The target was sirohydrochlorin cobaltochelatase, a bacterial enzyme, or possibly one domain of it. Its site comprised a helical stretch, the following loop and an adjoining strand. The binder was a nanobody, numbered sequentially along its chain.

Target sequence: MQTKTLLLFHGTSGNEPLEKMSVFENNIRNFSKEDNDLTICYLKSQAPLLQTALERAAQKGISTIRVFPMFLLPGTHINSDIPAIIDNFNKNYTQVNVILEKCLTQDLYFAKYVSDRVK

Starting nanobody: QVQLVESGGGLVQAGGSLKVSCAASGRTFDDYNVAWFRQAPGKEREFVSGITSTGYKSYADSVKGRFTISRDNTKNTVSLQMDSLKPEDTAVYYCAAVDYNRFNIRNPKVYAYWGQGTQVTVSS

The two are predicted to dock like this:
């Protein structure tokens, strides 16, 4: 049983960040020792949306999906919007486990990164 | 370890209201997703309502608009207000809890901690 990781960004209209996201994604893959099954997705405005990414993973037989919100602070998106999308997804994919990670400022490793950078 | 104790069940006439509550001991509910499930005789346990650690609330279609889930972290309780009760709501109601990051809240198999249940009986 494979785990799929979704890196979830907010997304913006009128912005063309896809080239920069490809560089970021390649850098993550280059630093990884193992082939991580990883996809970037968006809450708004850019494809793939979170719902689409969840459904695609489930349709490929993935049993565990880990959602990593690339947001700095918990707010309405973290507290309500993202849980609602996951809940709606699980209405149709009842056996798929979804793990929602905490946002960046709630992550110990992000605090360590900032500490290292401000030295 | 979390221990869960339900209360508030009973007998009520159709159209009436009840409130069931789930109290936790050992640890606080702060970092848990909590749900109510129910089981009628001869049926499988079914999802009724859930509330995530972040406050997102979910309801089964059969109870939406009639039931309201709430969380009080200072009292370490989760409650289910059940209005406009129907005979088909008759069941044992169970409180269940799981770590905050498990977001398949409708699936009883993901829950690590369960109460003993409280009987709700709705007479016609």
């Amino acid at each position: 049983m494979q785990t799929k990781t979704l890196l979830l960004f907010h997304g913006t209209s009128g912005n063309e960040p896809l080239e920069k996201m490809s560089v970021f994604e390649n850098n993550i893959r280059n630093f990884s020792k193992e082939d991580n099954d990883l996809t970037i997705c968006y809450l708004k405005s850019q494809a793939p949306l979170l719902q689409t990414a969840l459904e695609r993973a489930a349709q490929k037989g993935i049993s565990t999906i880990r959602v990593f919100p690339m947001f700095l602070l918990p707010g309405t998106h973290i507290n309500s919007d993202i849980p609602a999308i996951i809940d709606n997804f699980n209405k149709n994919y009842t056996q798929v486990n979804v793990i929602l990670e905490k946002c960046l400022t709630q992550d110990l490793y992000f605090a360590k990164y900032v500490s290292d950078r401000v030295k | 370890q979390v221990q869960l104790v339900e209360s508030g069940g009973g007998l009520v006439q159709a159209g009436g209201s009840l409130k069931v509550s789930c109290a936790a001991s050992g640890r606080t509910f702060d970092d848990y997703n909590v749900a109510w499930f129910r089981q009628a005789p001869g049926k499988e346990r079914e999802f009724v309502s859930g509330i995530t650690s972040t406050g997102y609330k979910s309801y089964a279609d059969s109870v939406k608009g009639r039931f309201t889930i709430s969380r009080d972290n200072t009292k370490n309780t989760v409650s289910l207000q059940m209005d406009s009760l129907k005979p088909e709501d008759t069941a044992v109601y169970y409180c269940a809890a799981v770590d905050y990051n498990r977001f398949n809240i409708r699936n009883p198999k993901v829950y690590a901690y369960w109460g003993q249940g409280t009987q709700v009986t709705v007479s016609s």

All structures and outcomes here were predicted by a structural model and, though plausible, remain untested by experiment. Each trial mutated the template, the best design up to that point.

Trial 1 changed arginine 102 to lysine and phenylalanine 103 to tyrosine, both in CDR3. The variant was predicted to bind better and became the template. Lys102, like the arginine, only grazed the target's Val98 and Ile99. Tyr103 kept the ring's contacts with the target's Pro83, Ile86 and Leu100, and now nestled against Val98 besides hydrogen bonding to its backbone. Fuller hydrophobic contact may have helped, though neither mutation was tried alone.

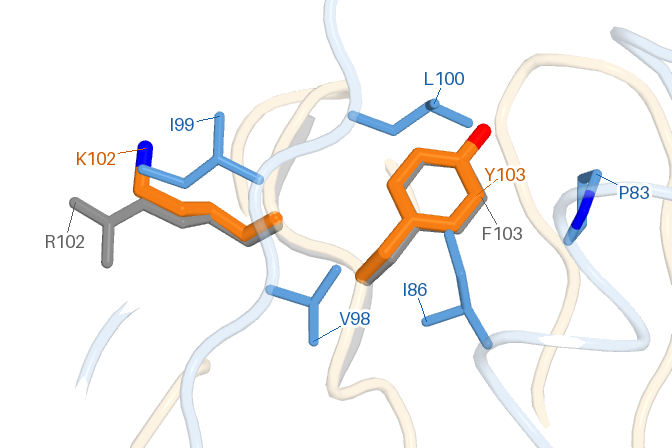
Arginine 102 to lysine and phenylalanine 103 to tyrosine near the target's Pro83, Ile86 and Val98 to Leu100, with old side chains gray, new ones orange and target residues blue. Throughout, dashed lines are the polar contacts of just the one model drawn; only those that persist from model to model count as bonds in the text.

Trial 2 changed aspartate 31 to glutamate in CDR1. The predicted effect was neutral, so the template stayed. The aspartate had no stable contact, whereas the longer glutamate formed a salt bridge with the target's Lys102. Competition from water may have cancelled its benefit.

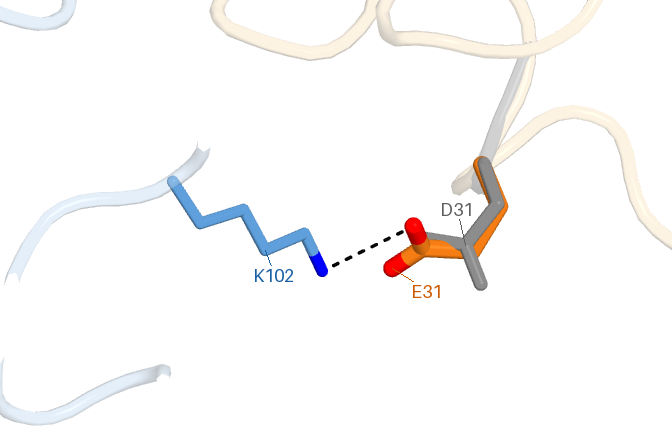
Aspartate 31 to glutamate, with the target's Lys102.

In trial 3, tyrosine 103 to aspartate gave a far poorer predicted binder and was discarded. Asp103 hydrogen bonded to the target's backbone but no longer rested against the Pro83, Ile86 and Val98 side chains. The binder's Asn101 also lost its hold on the strand. A small, charged group probably suited this hydrophobic patch badly.

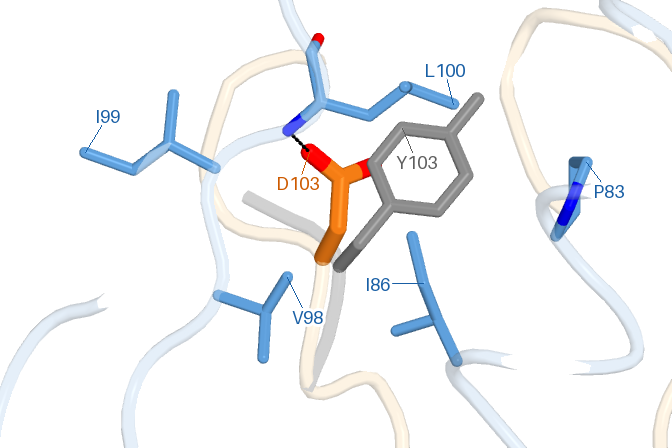
Tyrosine 103 to aspartate, with the target's Pro83, Ile86, Val98 and Leu100.

Trial 4, asparagine 101 to lysine in CDR3, was predicted to bind worse and was dropped. The lysine preserved the contact with the target's Ile99 and the backbone bond to its Leu100, and added a salt bridge to its Glu101. However, the binder's Tyr103 eased away from the Val98 side chain, which may have outweighed the new charge pair.

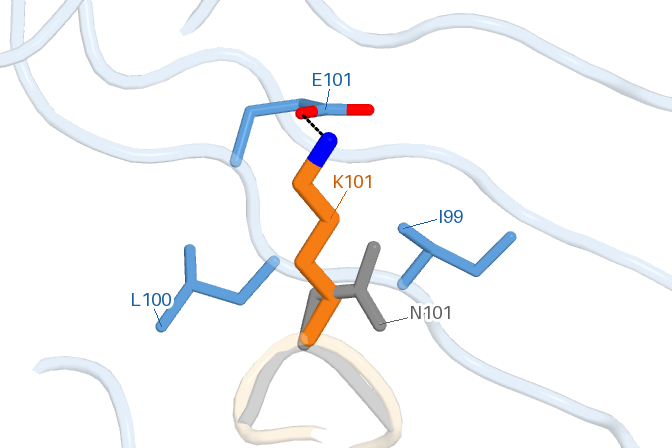
Asparagine 101 to lysine, with the target's Ile99, Leu100 and Glu101.

Trial 5 changed asparagine 107 to aspartate in CDR3. The predicted effect was strongly negative, and the template stood. The asparagine had hydrogen bonded to the backbone of the target's Thr94, which aspartate barely reached, plausibly because it lacks the amide's hydrogen donor. The binder's Asn104 also let go of Thr94 and Asn90, and Tyr103 loosened from Val98.

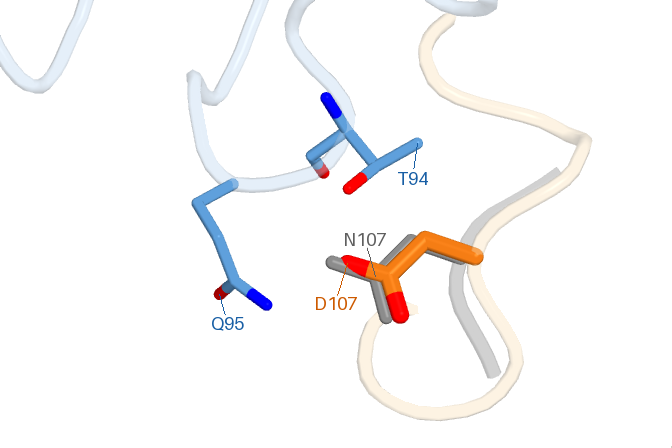
Asparagine 107 to aspartate, with the target's Thr94 and Gln95.

Trial 6 combined threonine 54 to serine in CDR2 with tyrosine 100 to phenylalanine in CDR3. This poorer predicted binder was set aside. Ser54 still touched the target's Asn79 and bonded to its backbone, and Phe100 still lay against the target's Lys102. The contacts did not explain the decline.

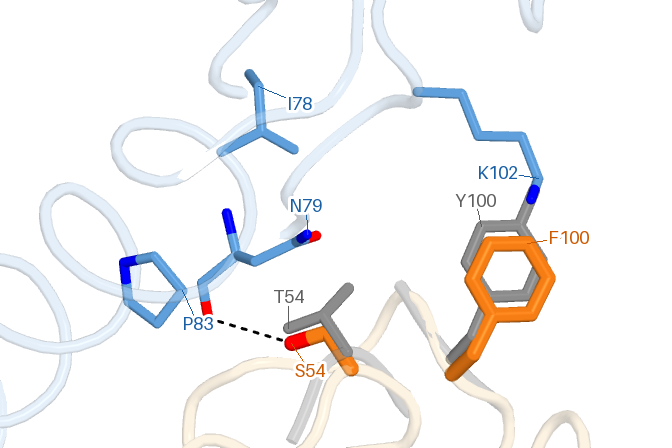
Threonine 54 to serine and tyrosine 100 to phenylalanine, with the target's Asn79 and Lys102.

In trial 7, threonine 54 to valine and tyrosine 100 to glycine were together predicted to bind far worse and were not kept. Valine, similar in shape to threonine but without a hydroxyl, lost the hydrogen bond to the target's Asn79. Glycine left no side chain to meet the target's Lys102. Either loss could have been responsible.

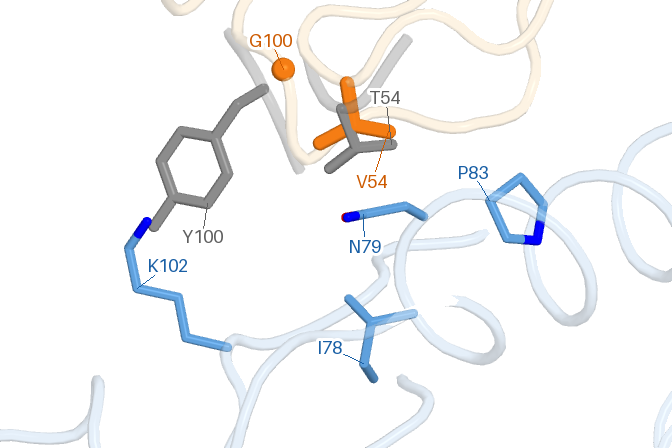
Threonine 54 to valine and tyrosine 100 to glycine, with the target's Asn79 and Lys102.

Trial 8 paired aspartate 31 to glutamate with tyrosine 56 to lysine in CDR2. The predicted effect was strongly negative, and both were dropped. The model could not place this variant reliably. Since Glu31 alone had been neutral, the likelier cause was removing Tyr56, which had covered the target's Pro83, Ala84 and Asp87 and hydrogen bonded to that aspartate.

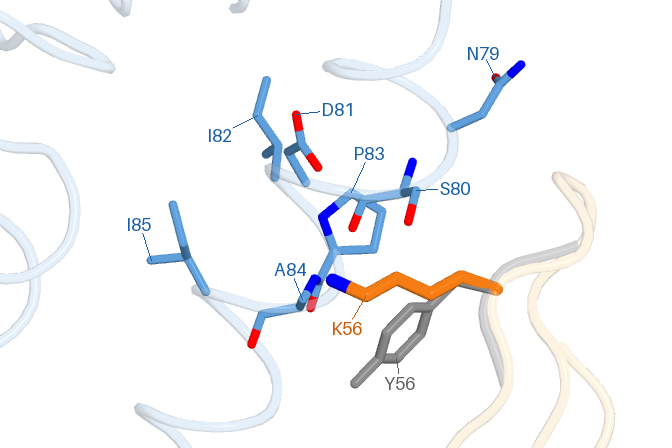
Tyrosine 56 to lysine, laid onto the earlier design's pose, with the target's Asn79 to Ile85.

Trial 9, arginine 106 to isoleucine in CDR3, produced a much poorer predicted binder and left the template unchanged. Isoleucine touched the target's Asn90 and Lys91 and removed a positive charge near that lysine. But the salt bridge to the target's Asp87 vanished, and Tyr103 loosened from Val98. The bridge apparently mattered more than the repulsion.

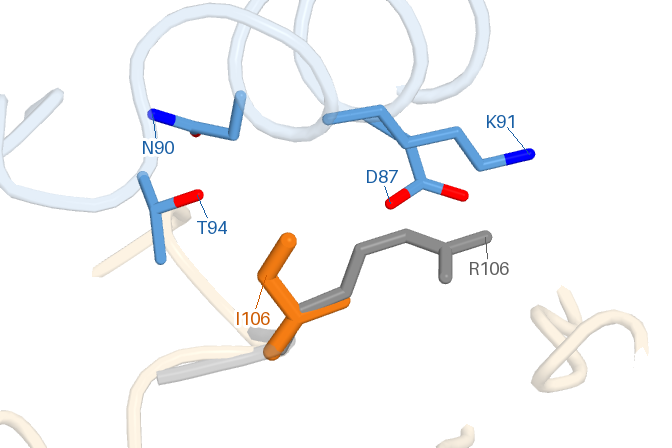
Arginine 106 to isoleucine, with the target's Asp87, Asn90 and Lys91.

Trial 10 changed tyrosine 103 to isoleucine. The variant was predicted to bind about equally well and was not adopted. Ile103 missed the target's Pro83 but retained Ile86, Val98, Leu100 and the backbone bond, suggesting that the patch needed hydrophobic bulk more than an aromatic ring.

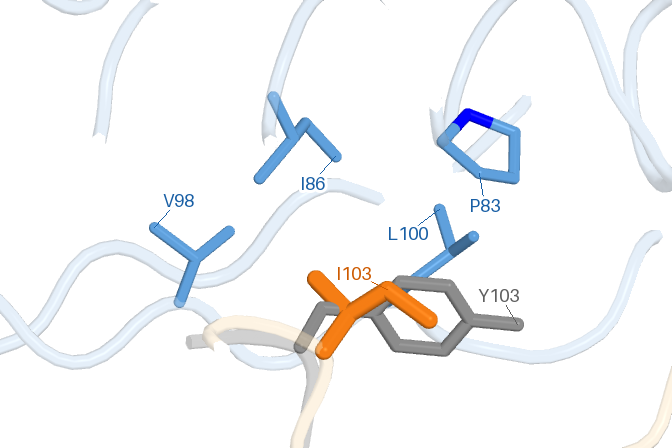
Tyrosine 103 to isoleucine, with the target's Pro83, Ile86, Val98 and Leu100.

Trial 11 made the CDR3 mutations tyrosine 100 to leucine and isoleucine 105 to leucine. The predicted effect was negative, so the template remained. Neither leucine held a stable contact, whereas the tyrosine had met the target's Lys102 and the isoleucine had brushed its Asp87. Tyr103 again loosened from Val98, perhaps reflecting a shift of the loop.

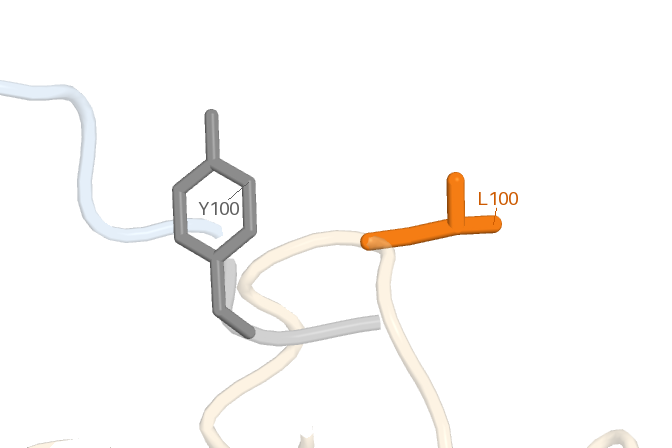
Tyrosine 100 to leucine, with the old binder laid onto the new pose and no target residue near enough to draw.

In trial 12, valine 110 to phenylalanine in CDR3 gave a better predicted binder, which became the template. Valine had only skimmed the target's Asn97, but the larger ring lay along Gln95, Val96 and Asn97, probably burying surface that had been left open. The binder's Arg106 also settled closer against Asp87.

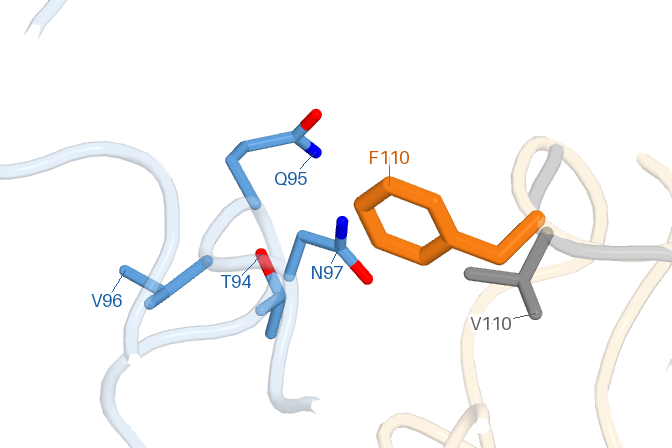
Valine 110 to phenylalanine, with the target's Thr94 to Asn97.

Trial 13 combined tyrosine 56 to histidine with isoleucine 105 to valine. It was predicted to bind far worse and was discarded. The shorter His56 touched the target's Ser80, Pro83 and Ala84 but lost Asp87, and Val105 also drew back from that aspartate. Although the binder's Asn107 gained a hydrogen bond to Gln95, Tyr103 loosened from Val98. Weaker engagement of Asp87 was a plausible cause.

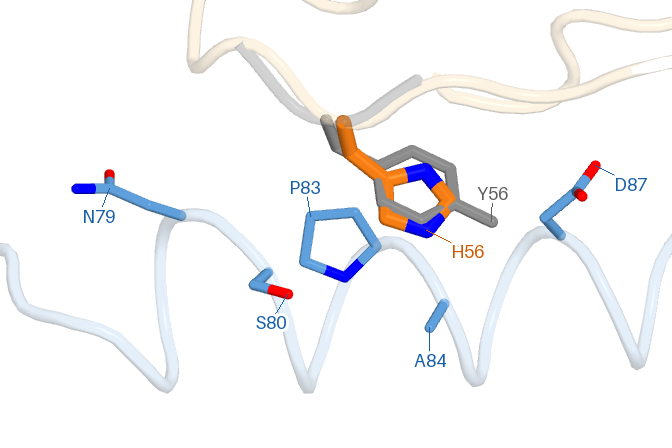
Tyrosine 56 to histidine, with the target's Ser80, Pro83, Ala84 and Asp87.

Trial 14 changed tyrosine 56 to isoleucine and asparagine 107 to tyrosine. The result, a far poorer predicted binder, was dropped. No dependable binding arrangement emerged. The mutations removed the side chains that had hydrogen bonded to the target's Asp87 and Thr94, and their effects could not be separated.

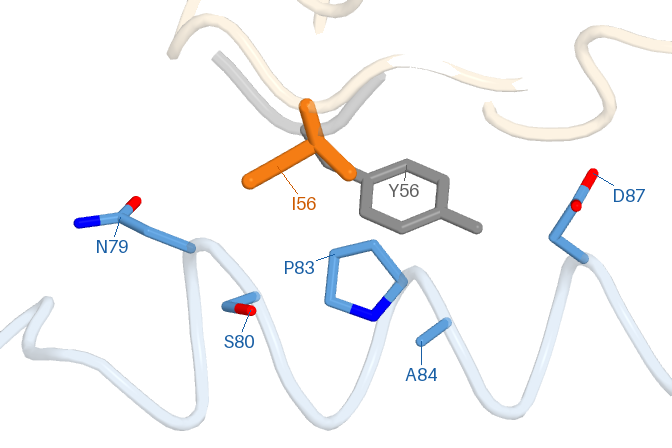
Tyrosine 56 to isoleucine, with the target's Pro83, Ala84 and Asp87.

Trial 15 changed tyrosine 103 to methionine and tyrosine 111 to phenylalanine, both in CDR3. The predicted effect was positive, making this the template. Met103 preserved the tyrosine's contacts with the target's Pro83, Ile86, Val98 and Leu100, while position 111 had no stable contact before or after. The binder's Arg106 leaned toward Asn90 but kept its salt bridge. Flexible methionine may have fitted the patch more closely, though the contacts did not show which mutation helped.

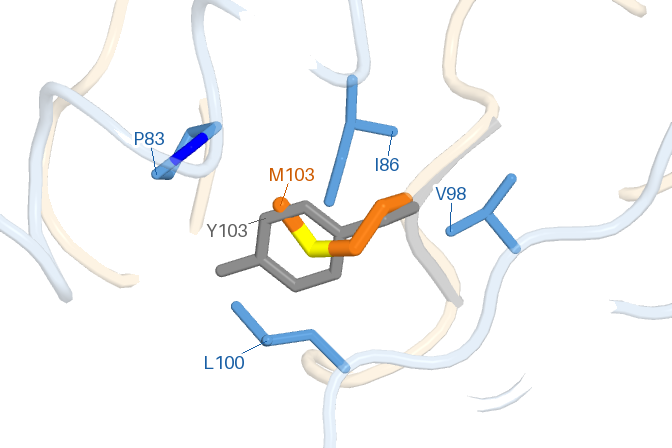
Tyrosine 103 to methionine, with the target's Pro83, Ile86, Val98 and Leu100.

Trial 16 made the CDR2 mutations threonine 54 to tyrosine and serine 58 to lysine. The variant was predicted to bind much worse and was not kept. Tyr54 traded the hydrogen bond to the target's Asn79 backbone for one to its Gln106. Lys58 replaced serine's hydrogen bond to the target's Asp87 with a salt bridge, but the binder's Tyr56 lost its grip on that aspartate and Arg106 left Asn90. The bulkier side chains may have crowded the helix face.

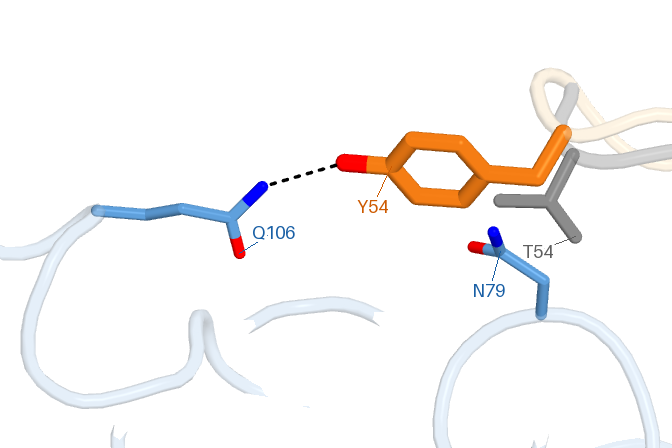
Threonine 54 to tyrosine, with the target's Asn79 and Gln106.

The best design came from trial 15 and carried Lys102, Met103, Phe110 and Phe111. It was predicted to bind far better than the starting nanobody, with a confidently modelled interface.

Final nanobody: QVQLVESGGGLVQAGGSLKVSCAASGRTFDDYNVAWFRQAPGKEREFVSGITSTGYKSYADSVKGRFTISRDNTKNTVSLQMDSLKPEDTAVYYCAAVDYNKMNIRNPKFFAYWGQGTQVTVSS

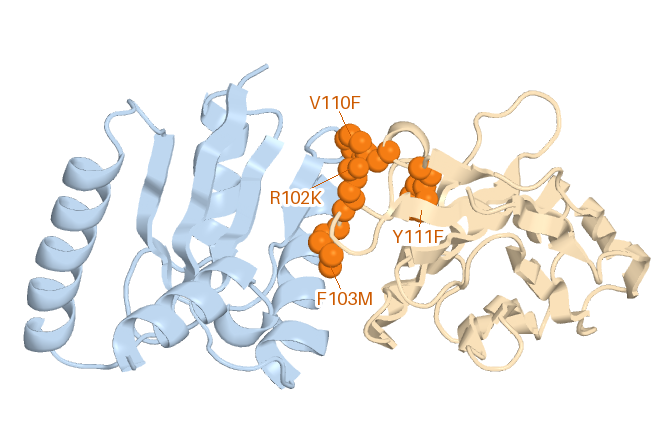
The whole final complex, with the target pale blue, the binder pale orange and side chains differing from the start as orange spheres.

Overall, the predictions favored a sizeable hydrophobic side chain at binder position 103, covering the target's Pro83, Ile86, Val98 and Leu100, and a phenylalanine at 110 along the target's Gln95 to Asn97. The binder's positions 101 and 103 held the strand through backbone hydrogen bonds. On the helix, the favored arrangement surrounded the target's Asp87 with the binder's Tyr56, Ser58 and Arg106, while Thr54 bonded to Asn79. At the target's loop, it used the neutral amides of the binder's Asn104 and Asn107 to bond to the backbone around Thr94.

The predictions argued against aspartate at binder positions 103 and 107, lysine at 101 and giving up Arg106. Replacements of the binder's Thr54, Tyr56 and Tyr100 also fared worse, though always alongside another mutation. No variant with an added salt bridge improved predicted binding, so the model favored extending hydrophobic contact while preserving the existing hydrogen bonds.